# Mutating a nanobody against a Flavobacterium lipocalin-like protein

The target is a lipocalin-like domain-containing protein from Flavobacterium. The site spans several strands and neighbouring loops, with both hydrophobic and polar side chains.

Target sequence: MKTIKSIFTLLAFTTLLSCSKDDNDSRQPTVAELLTSGRWYFESMTTVTLDNCGKNTSIQFYENGNIYTETYSLNGASECVLSQVNSGTYELLSDTQLSTTNGSETNSSLVIVQISETQLIIRDESGSTHNTITFDKTQG

Starting nanobody, the first lead: DVQLQASGGGSVQAGGSLRLSCVASQNVSTFNSLGWYRQVPGSQRERVALIFLMILAYAGSVEGRFTISRDNAKNSIYLQMNNLKPEDSAVYYCRAKRKDDYWGQGTQVTVSS

Computed backbone of the complex, before any changes:
Amino acid sequence: MKTIKSIFTLLAFTTLLSCSKDDNDSRQPTVAELLTSGRWYFESMTTVTLDNCGKNTSIQFYENGNIYTETYSLNGASECVLSQVNSGTYELLSDTQLSTTNGSETNSSLVIVQISETQLIIRDESGSTHNTITFDKTQG
Amino acid sequence: DVQLQASGGGSVQAGGSLRLSCVASQNVSTFNSLGWYRQVPGSQRERVALIFLMILAYAGSVEGRFTISRDNAKNSIYLQMNNLKPEDSAVYYCRAKRKDDYWGQGTQVTVSS
């Protein structure tokens, strides 16, 4: 069907989220529900070339306001291993603003650029250069 | 105003190690992102390692060999560089970012074969 292909290729097709074939007409998920919908895997970051090992890195947002992260990197034998875990807290300040705290350190400059059931894009809105991270639901 | 002072560079043979340090004039905990970059003359400055959103990220060319870390008590970030190769030779710059970008003055790393 040309309409389906057009949706697939159109710039505006990000709105496809709102017309999902599941019974979405009853209720759209909130940003909070999407954010806490499971583990988000690191896919790309502006100005950094990732290898497949780094794409196992993940962040999970819990409904109680907790964050858990797992960093994967190569060890000295070139094996991809879980090299660091971290935990902290977060707060949704709005549908687009995210604040995170690790210990006593709070970062309130994060913007949710895009969130869907399969993609999360967060931008650090500070300064003259922006770091933008893309996460998806697929490990690797 | 924030000042970053980078140190620890030098000359080393291939396979060797160096540890770079960067001391900030304010708490490093106040920054959204902390990182190390490097530049050879005539090329763009490239990101080597980053701490952002409580995760660590590395350029593919250094992953497994380099480790970024920080010490909030000493207002410092570090880059441990192991198994150095001649292509790692560059001026290394630390960066701390929140609303504004702050850069260290650079420290030269030279790796000879």

Nothing here is measured: structures and binding effects alike are computed predictions. Numbering is sequential along each chain, rather than by an antibody scheme. All mutations are in the binder.

## 1. Ile55Pro

Ile55, in CDR2, rests against target Phe42, Thr57 and Thr69. The binder is changed by Ile55Pro, and predicted binding is impaired. No reliable pose emerges. Proline may remove useful packing or distort the backbone.

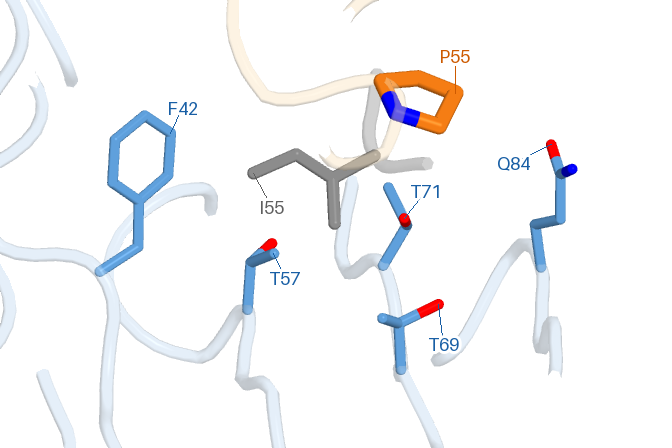
Ile55Pro laid onto the earlier pose near target Phe42, Thr57 and Thr69, with the old side chain gray, the new orange and target residues blue. Only one of the repeated predictions is pictured each time, with dashes for its possible hydrogen bonds; some don't hold up in repeat predictions, and the text doesn't count them.

## 2. Asn32Gly and Phe52Ile

Asn32 in CDR1 hydrogen-bonds to target Asn107; Phe52 in CDR2 contacts target Leu110, Asp124 and Ile133. Set against the current lead, this mutant is indistinguishable in predicted binding and is not kept. Gly32 only grazes target Asn107, while Ile52 meets target Asp124, Asn131 and Ile133. Binder Leu53 now reaches target Leu110 and Ile133, perhaps compensating.

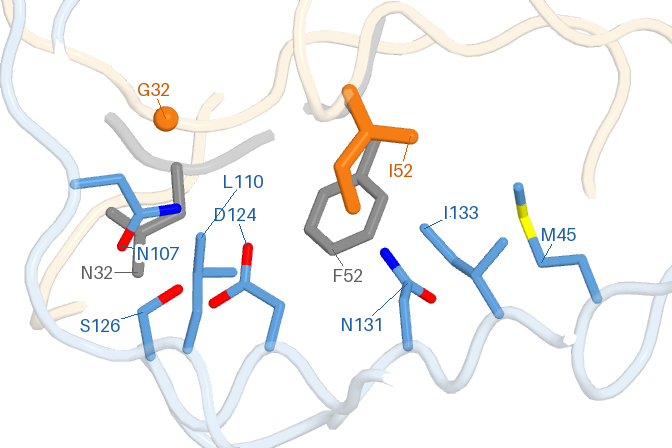
Asn32Gly and Phe52Ile with target Asn107, Leu110, Asp124 and Ile133.

## 3. Asp101Asn

Asp101 in CDR3 hydrogen-bonds to target Ser128 and Thr129. I read Asp101Asn as a non-event for predicted binding, so the lead stands. Asn101 holds no steady contact, but binder Thr30, Phe52 and Leu56 pick up target Glu105, Met45 and Thr71, respectively, possibly offsetting the loss.

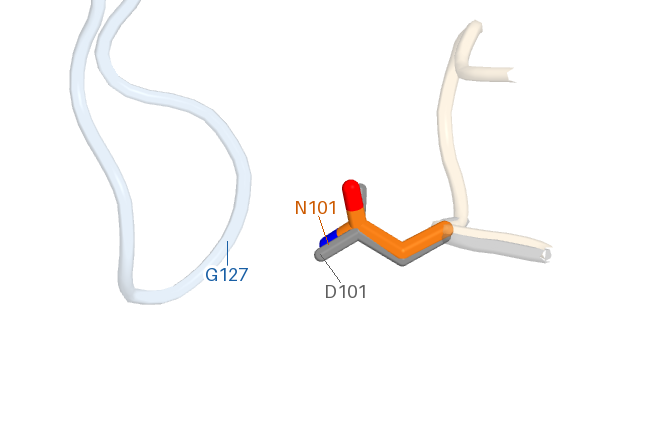
Asp101Asn near target Gly127, with the old binder laid onto the new pose.

## 4. Asn32Gln

Asn32 both packs against and hydrogen-bonds to target Asn107. The sequence containing Asn32Gln is predicted to bind more loosely and is dropped. Its placement is uncertain, and the contacts do not explain why this small change hurts.

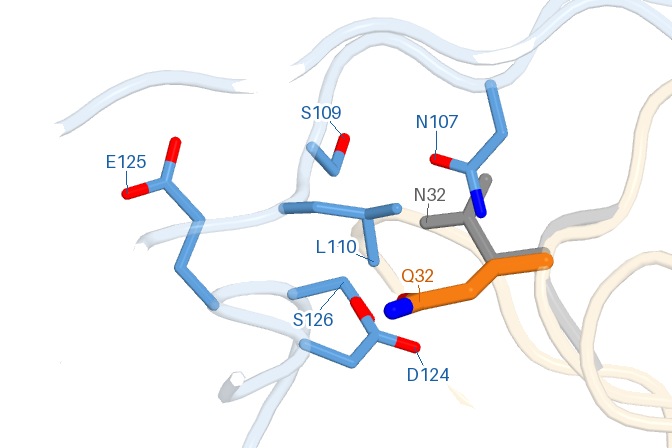
Asn32Gln laid onto the earlier pose near target Asn107, Asp124 and Ser126.

## 5. Lys99Gly

Lys99 in CDR3 shares a backbone-to-backbone hydrogen bond with target Gly127. With Lys99Gly, predicted binding is enhanced, and this mutant becomes the current lead. The Gly99 backbone bonds to target Ser126 instead. Binder Phe52 gains target Asn131 and binder Leu56 gains target Thr71, while binder Lys97 loses its packing against target Ser126. Glycine's flexibility may let CDR3 settle better against this target loop.

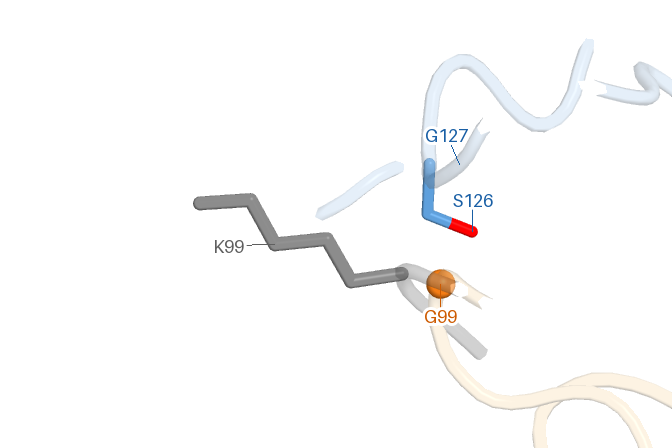
Lys99Gly with target Ser126 and Gly127.

## 6. Asn32Gln and Leu53Pro

Asn32 now hydrogen-bonds to target Asn107, Asp124 and Ser126; Leu53 in CDR2 lies against target Ile59 and Phe135. Compared with the current lead, the mutant's predicted binding is far inferior, with no dependable pose. Asn32Gln was already unfavorable alone, and proline plausibly adds a loss of hydrophobic packing.

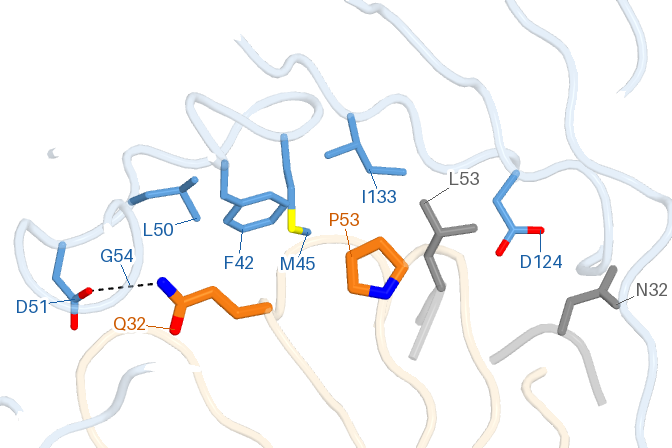
Asn32Gln and Leu53Pro with target Phe42, Met45, Asp124 and Ile133.

## 7. Ser33Val and Tyr58Arg

Ser33 in CDR1 only brushes target Asn131, as Tyr58 in CDR2 does target Ser73. As I see it, the pair is a large loss for predicted binding. The complex is not confidently modelled, and such faint original contacts neither explain the loss nor single out either mutation.

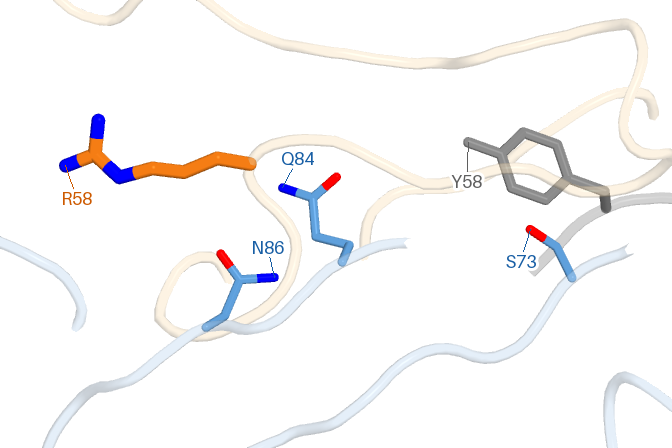
Tyr58Arg laid onto the earlier pose near target Ser73, Gln84 and Asn86.

## 8. Leu53Val and Asp100Ser

Leu53 contacts target Ile59 and Phe135, while Asp100 in CDR3 scarcely reaches target Gly127. The sequence with both mutations is predicted to bind far more loosely. No trustworthy pose results. Valine may be too short for this hydrophobic patch, though Asp100Ser could contribute.

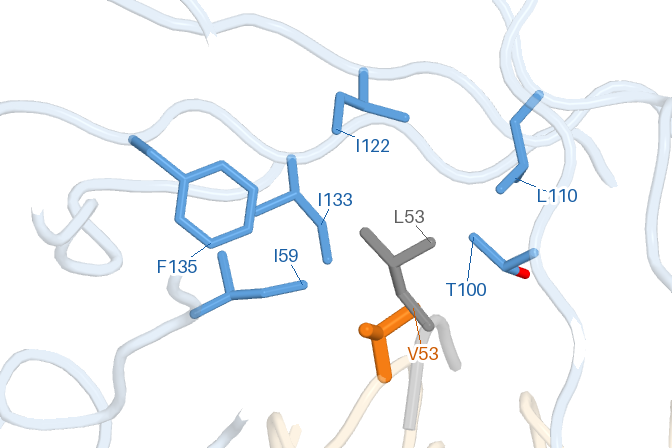
Leu53Val with target Ile59, Leu110, Ile122 and Phe135.

## 9. Leu53Met

Leu53, against target Ile59 and Phe135, now changes alone. What follows Leu53Met is impaired predicted binding and an uncertain placement. Since methionine is also hydrophobic, the patch probably prefers leucine's particular length and branching.

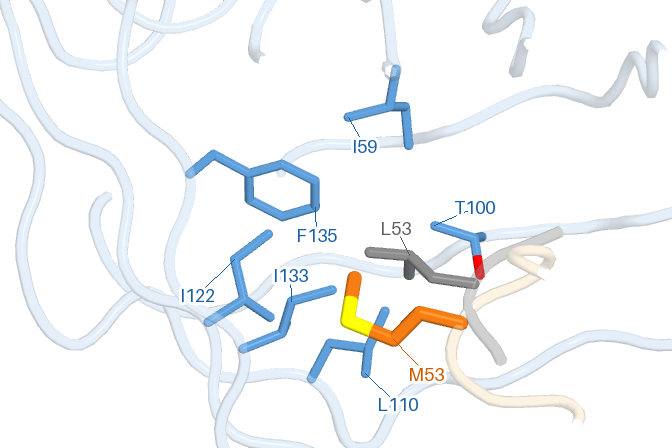
Leu53Met with target Ile59, Ile133 and Phe135.

## 10. Met54Phe and Gly99Arg

Met54 in CDR2 touches target Ile67 and Asn102, and its backbone bonds to target Thr69 and Asn86. The Gly99 backbone bonds to target Ser126. Against the current lead, the mutant's computed binding is inferior. No reliable contacts are available, and this pair alone cannot show which mutation is responsible.

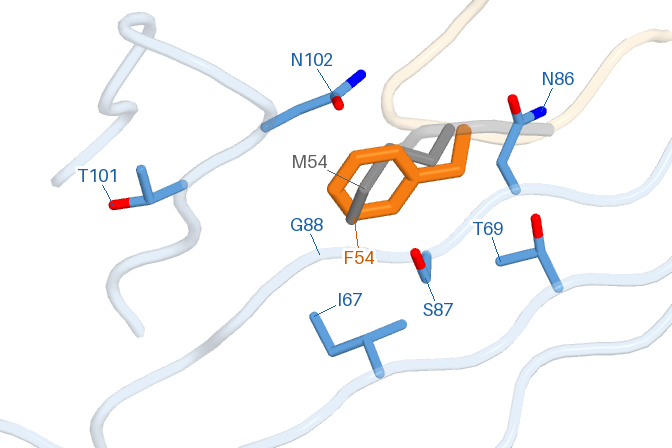
Met54Phe with target Ile67, Thr69, Asn86 and Asn102.

## 11. Lys97Phe and Gly99Ser

Lys97 in CDR3 forms a salt bridge with target Asp124 and hydrogen bonds with target Ser126 and Thr129; Gly99 also bonds to that serine. I count these mutations as a loss for predicted binding. The pose is unresolved. Phenylalanine cannot supply lysine's charge or side-chain hydrogen bonds, a plausible cost, but losing glycine may also matter.

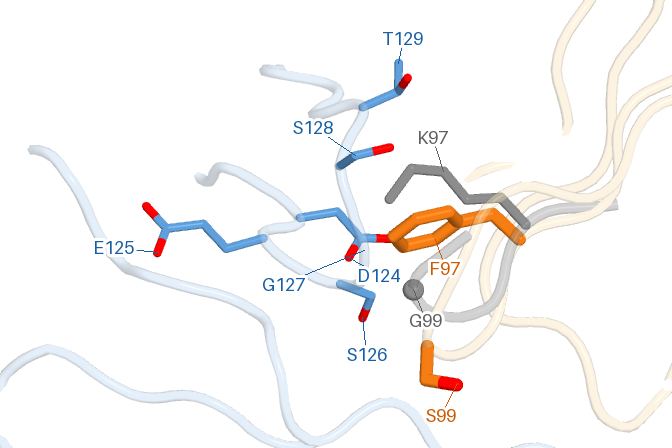
Lys97Phe and Gly99Ser with target Asp124, Ser126 and Thr129.

## 12. Gly99Arg

Gly99, whose backbone bonds to target Ser126, is now replaced alone. The sequence containing Gly99Arg is expected to bind more loosely, and it finds no convincing pose. This fits a preference for a flexible backbone here, and could suffice to explain mutant 10.

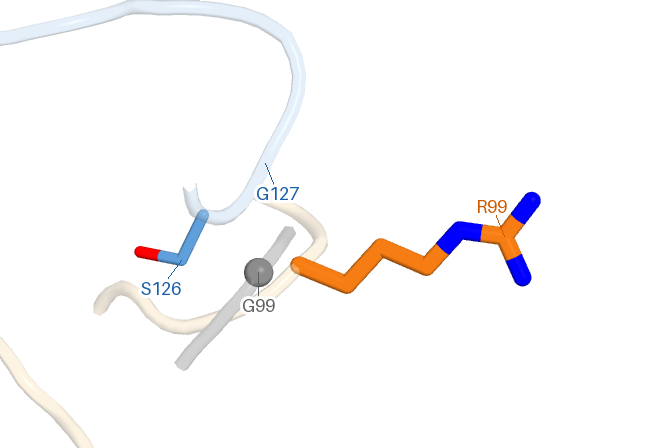
Gly99Arg with target Ser126 and Gly127.

## 13. Thr30Arg and Asn32Phe

In CDR1, Thr30 touches target Glu105, and Asn32 bonds to target Asn107, Asp124 and Ser126. The binder takes both mutations, and predicted binding is greatly enhanced. They join Lys99Gly in the current lead.

Arg30 stays against target Glu105, and Phe32 lies on target Thr106 and Asn107. Binder Arg98 gains a salt bridge to target Glu105, while binder Leu56 leaves target Thr71. Aromatic packing and positive charge near the glutamate may outweigh the lost hydrogen bonds, but neither mutation can be credited alone.

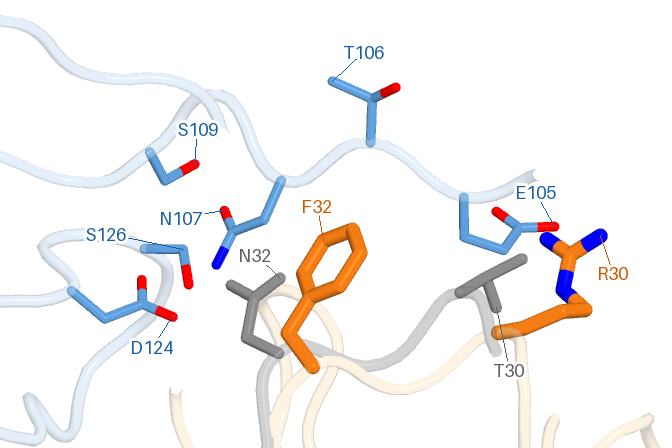
Thr30Arg and Asn32Phe with target Glu105, Thr106 and Asn107.

## 14. Tyr58Ala

Tyr58 now just skims target Val48 and Leu50. Set against the current lead, Tyr58Ala is superior in predicted binding and is carried forward. Ala58 hardly contacts target Leu50, but binder Leu53 gains target Ile122, and binder framework Glu63 is no longer close to the like-charged target Asp51. Removing the ring may allow a more comfortable seating.

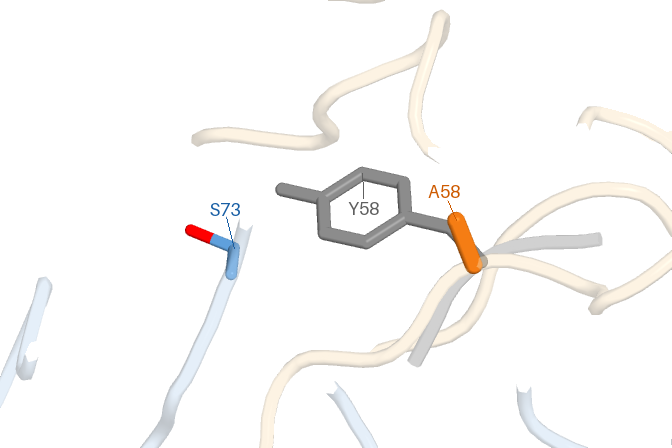
Tyr58Ala with target Ser73.

## 15. Ser33Asp and Met54Phe

Ser33 now hydrogen-bonds to target Asn131, and Met54 still touches target Ile67 and Asn102. To my eye, the pair is a gain for predicted binding, and both enter the current lead.

Asp33 only grazes target Asn131. Phe54 keeps methionine's contacts and spreads over target Asn86, Ser87, Gly88, Thr100 and Thr101. Binder Arg47 trades target Asn131 for Thr47, and binder Leu50 gains target Val48; binder Phe52 and Leu53 lose target Leu110 and Ile122, respectively. A flat ring plausibly suits this strand surface, although Asp33's share is unknown.

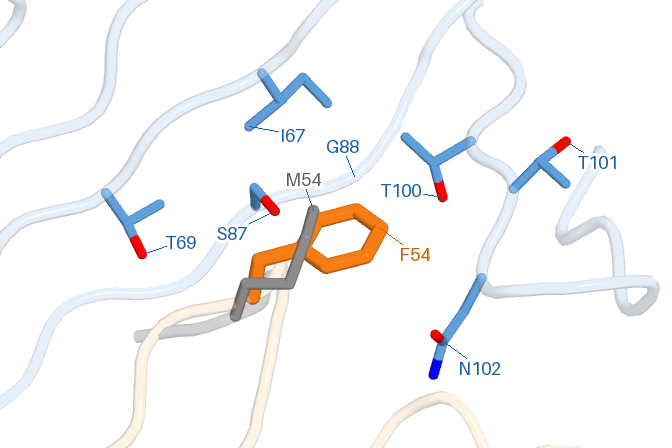
Met54Phe with target Ile67, Gly88, Thr100 and Asn102.

## 16. Phe54Gly

Phe54 covers the surface around target Ile67, Gly88 and Asn102. The sequence containing Phe54Gly is predicted to bind more loosely and is not kept. Gly54 retains the backbone bonds to target Thr69 and Asn86 but loses the packing. Binder Arg47 and Leu50 release target Thr47 and Val48, while binder Ser29 gains bonds to target Ser104. The side chain therefore appears to matter beyond the backbone bonds.

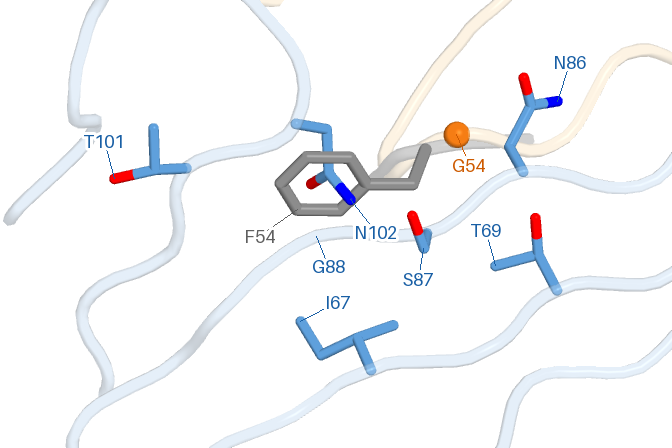
Phe54Gly with target Ile67, Thr69, Asn86 and Asn102.

## What the predictions favor

The best design is mutant 15, carrying Thr30Arg, Asn32Phe, Ser33Asp, Met54Phe, Tyr58Ala and Lys99Gly. Its predicted binding is far better than the starting nanobody's, and its interface is confidently modelled.

Final sequence: DVQLQASGGGSVQAGGSLRLSCVASQNVSRFFDLGWYRQVPGSQRERVALIFLFILAAAGSVEGRFTISRDNAKNSIYLQMNNLKPEDSAVYYCRAKRGDDYWGQGTQVTVSS

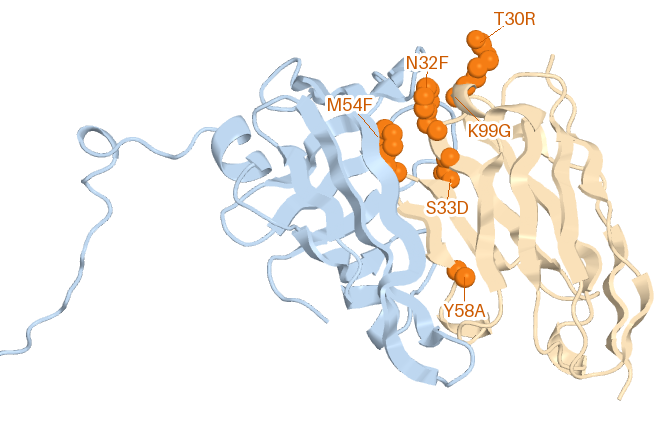
The final complex, with the target pale blue, the binder pale orange and side chains that differ from the start as orange spheres.

The predictions favor a hydrophobic CDR2 against the target's strands: leucine at 53 for target Ile59 and Phe135, a broad side chain such as phenylalanine at 54, and isoleucine at 55. At binder position 58, small alanine is preferred to tyrosine.

CDR3 is best served by Lys97, paired with target Asp124, and a flexible Gly99 beside target Ser126. In CDR1, Arg30 and Phe32 are favored together; in the final model, binder Arg30 and Arg98 both form salt bridges with target Glu105.

The predictions disfavor binder Gln32, Met53, Gly54, Pro55 and Arg99 individually. Proline or valine at 53, Val33, Arg58, Phe97, Ser99 and Ser100 also warrant caution, though each appears only in a double mutant.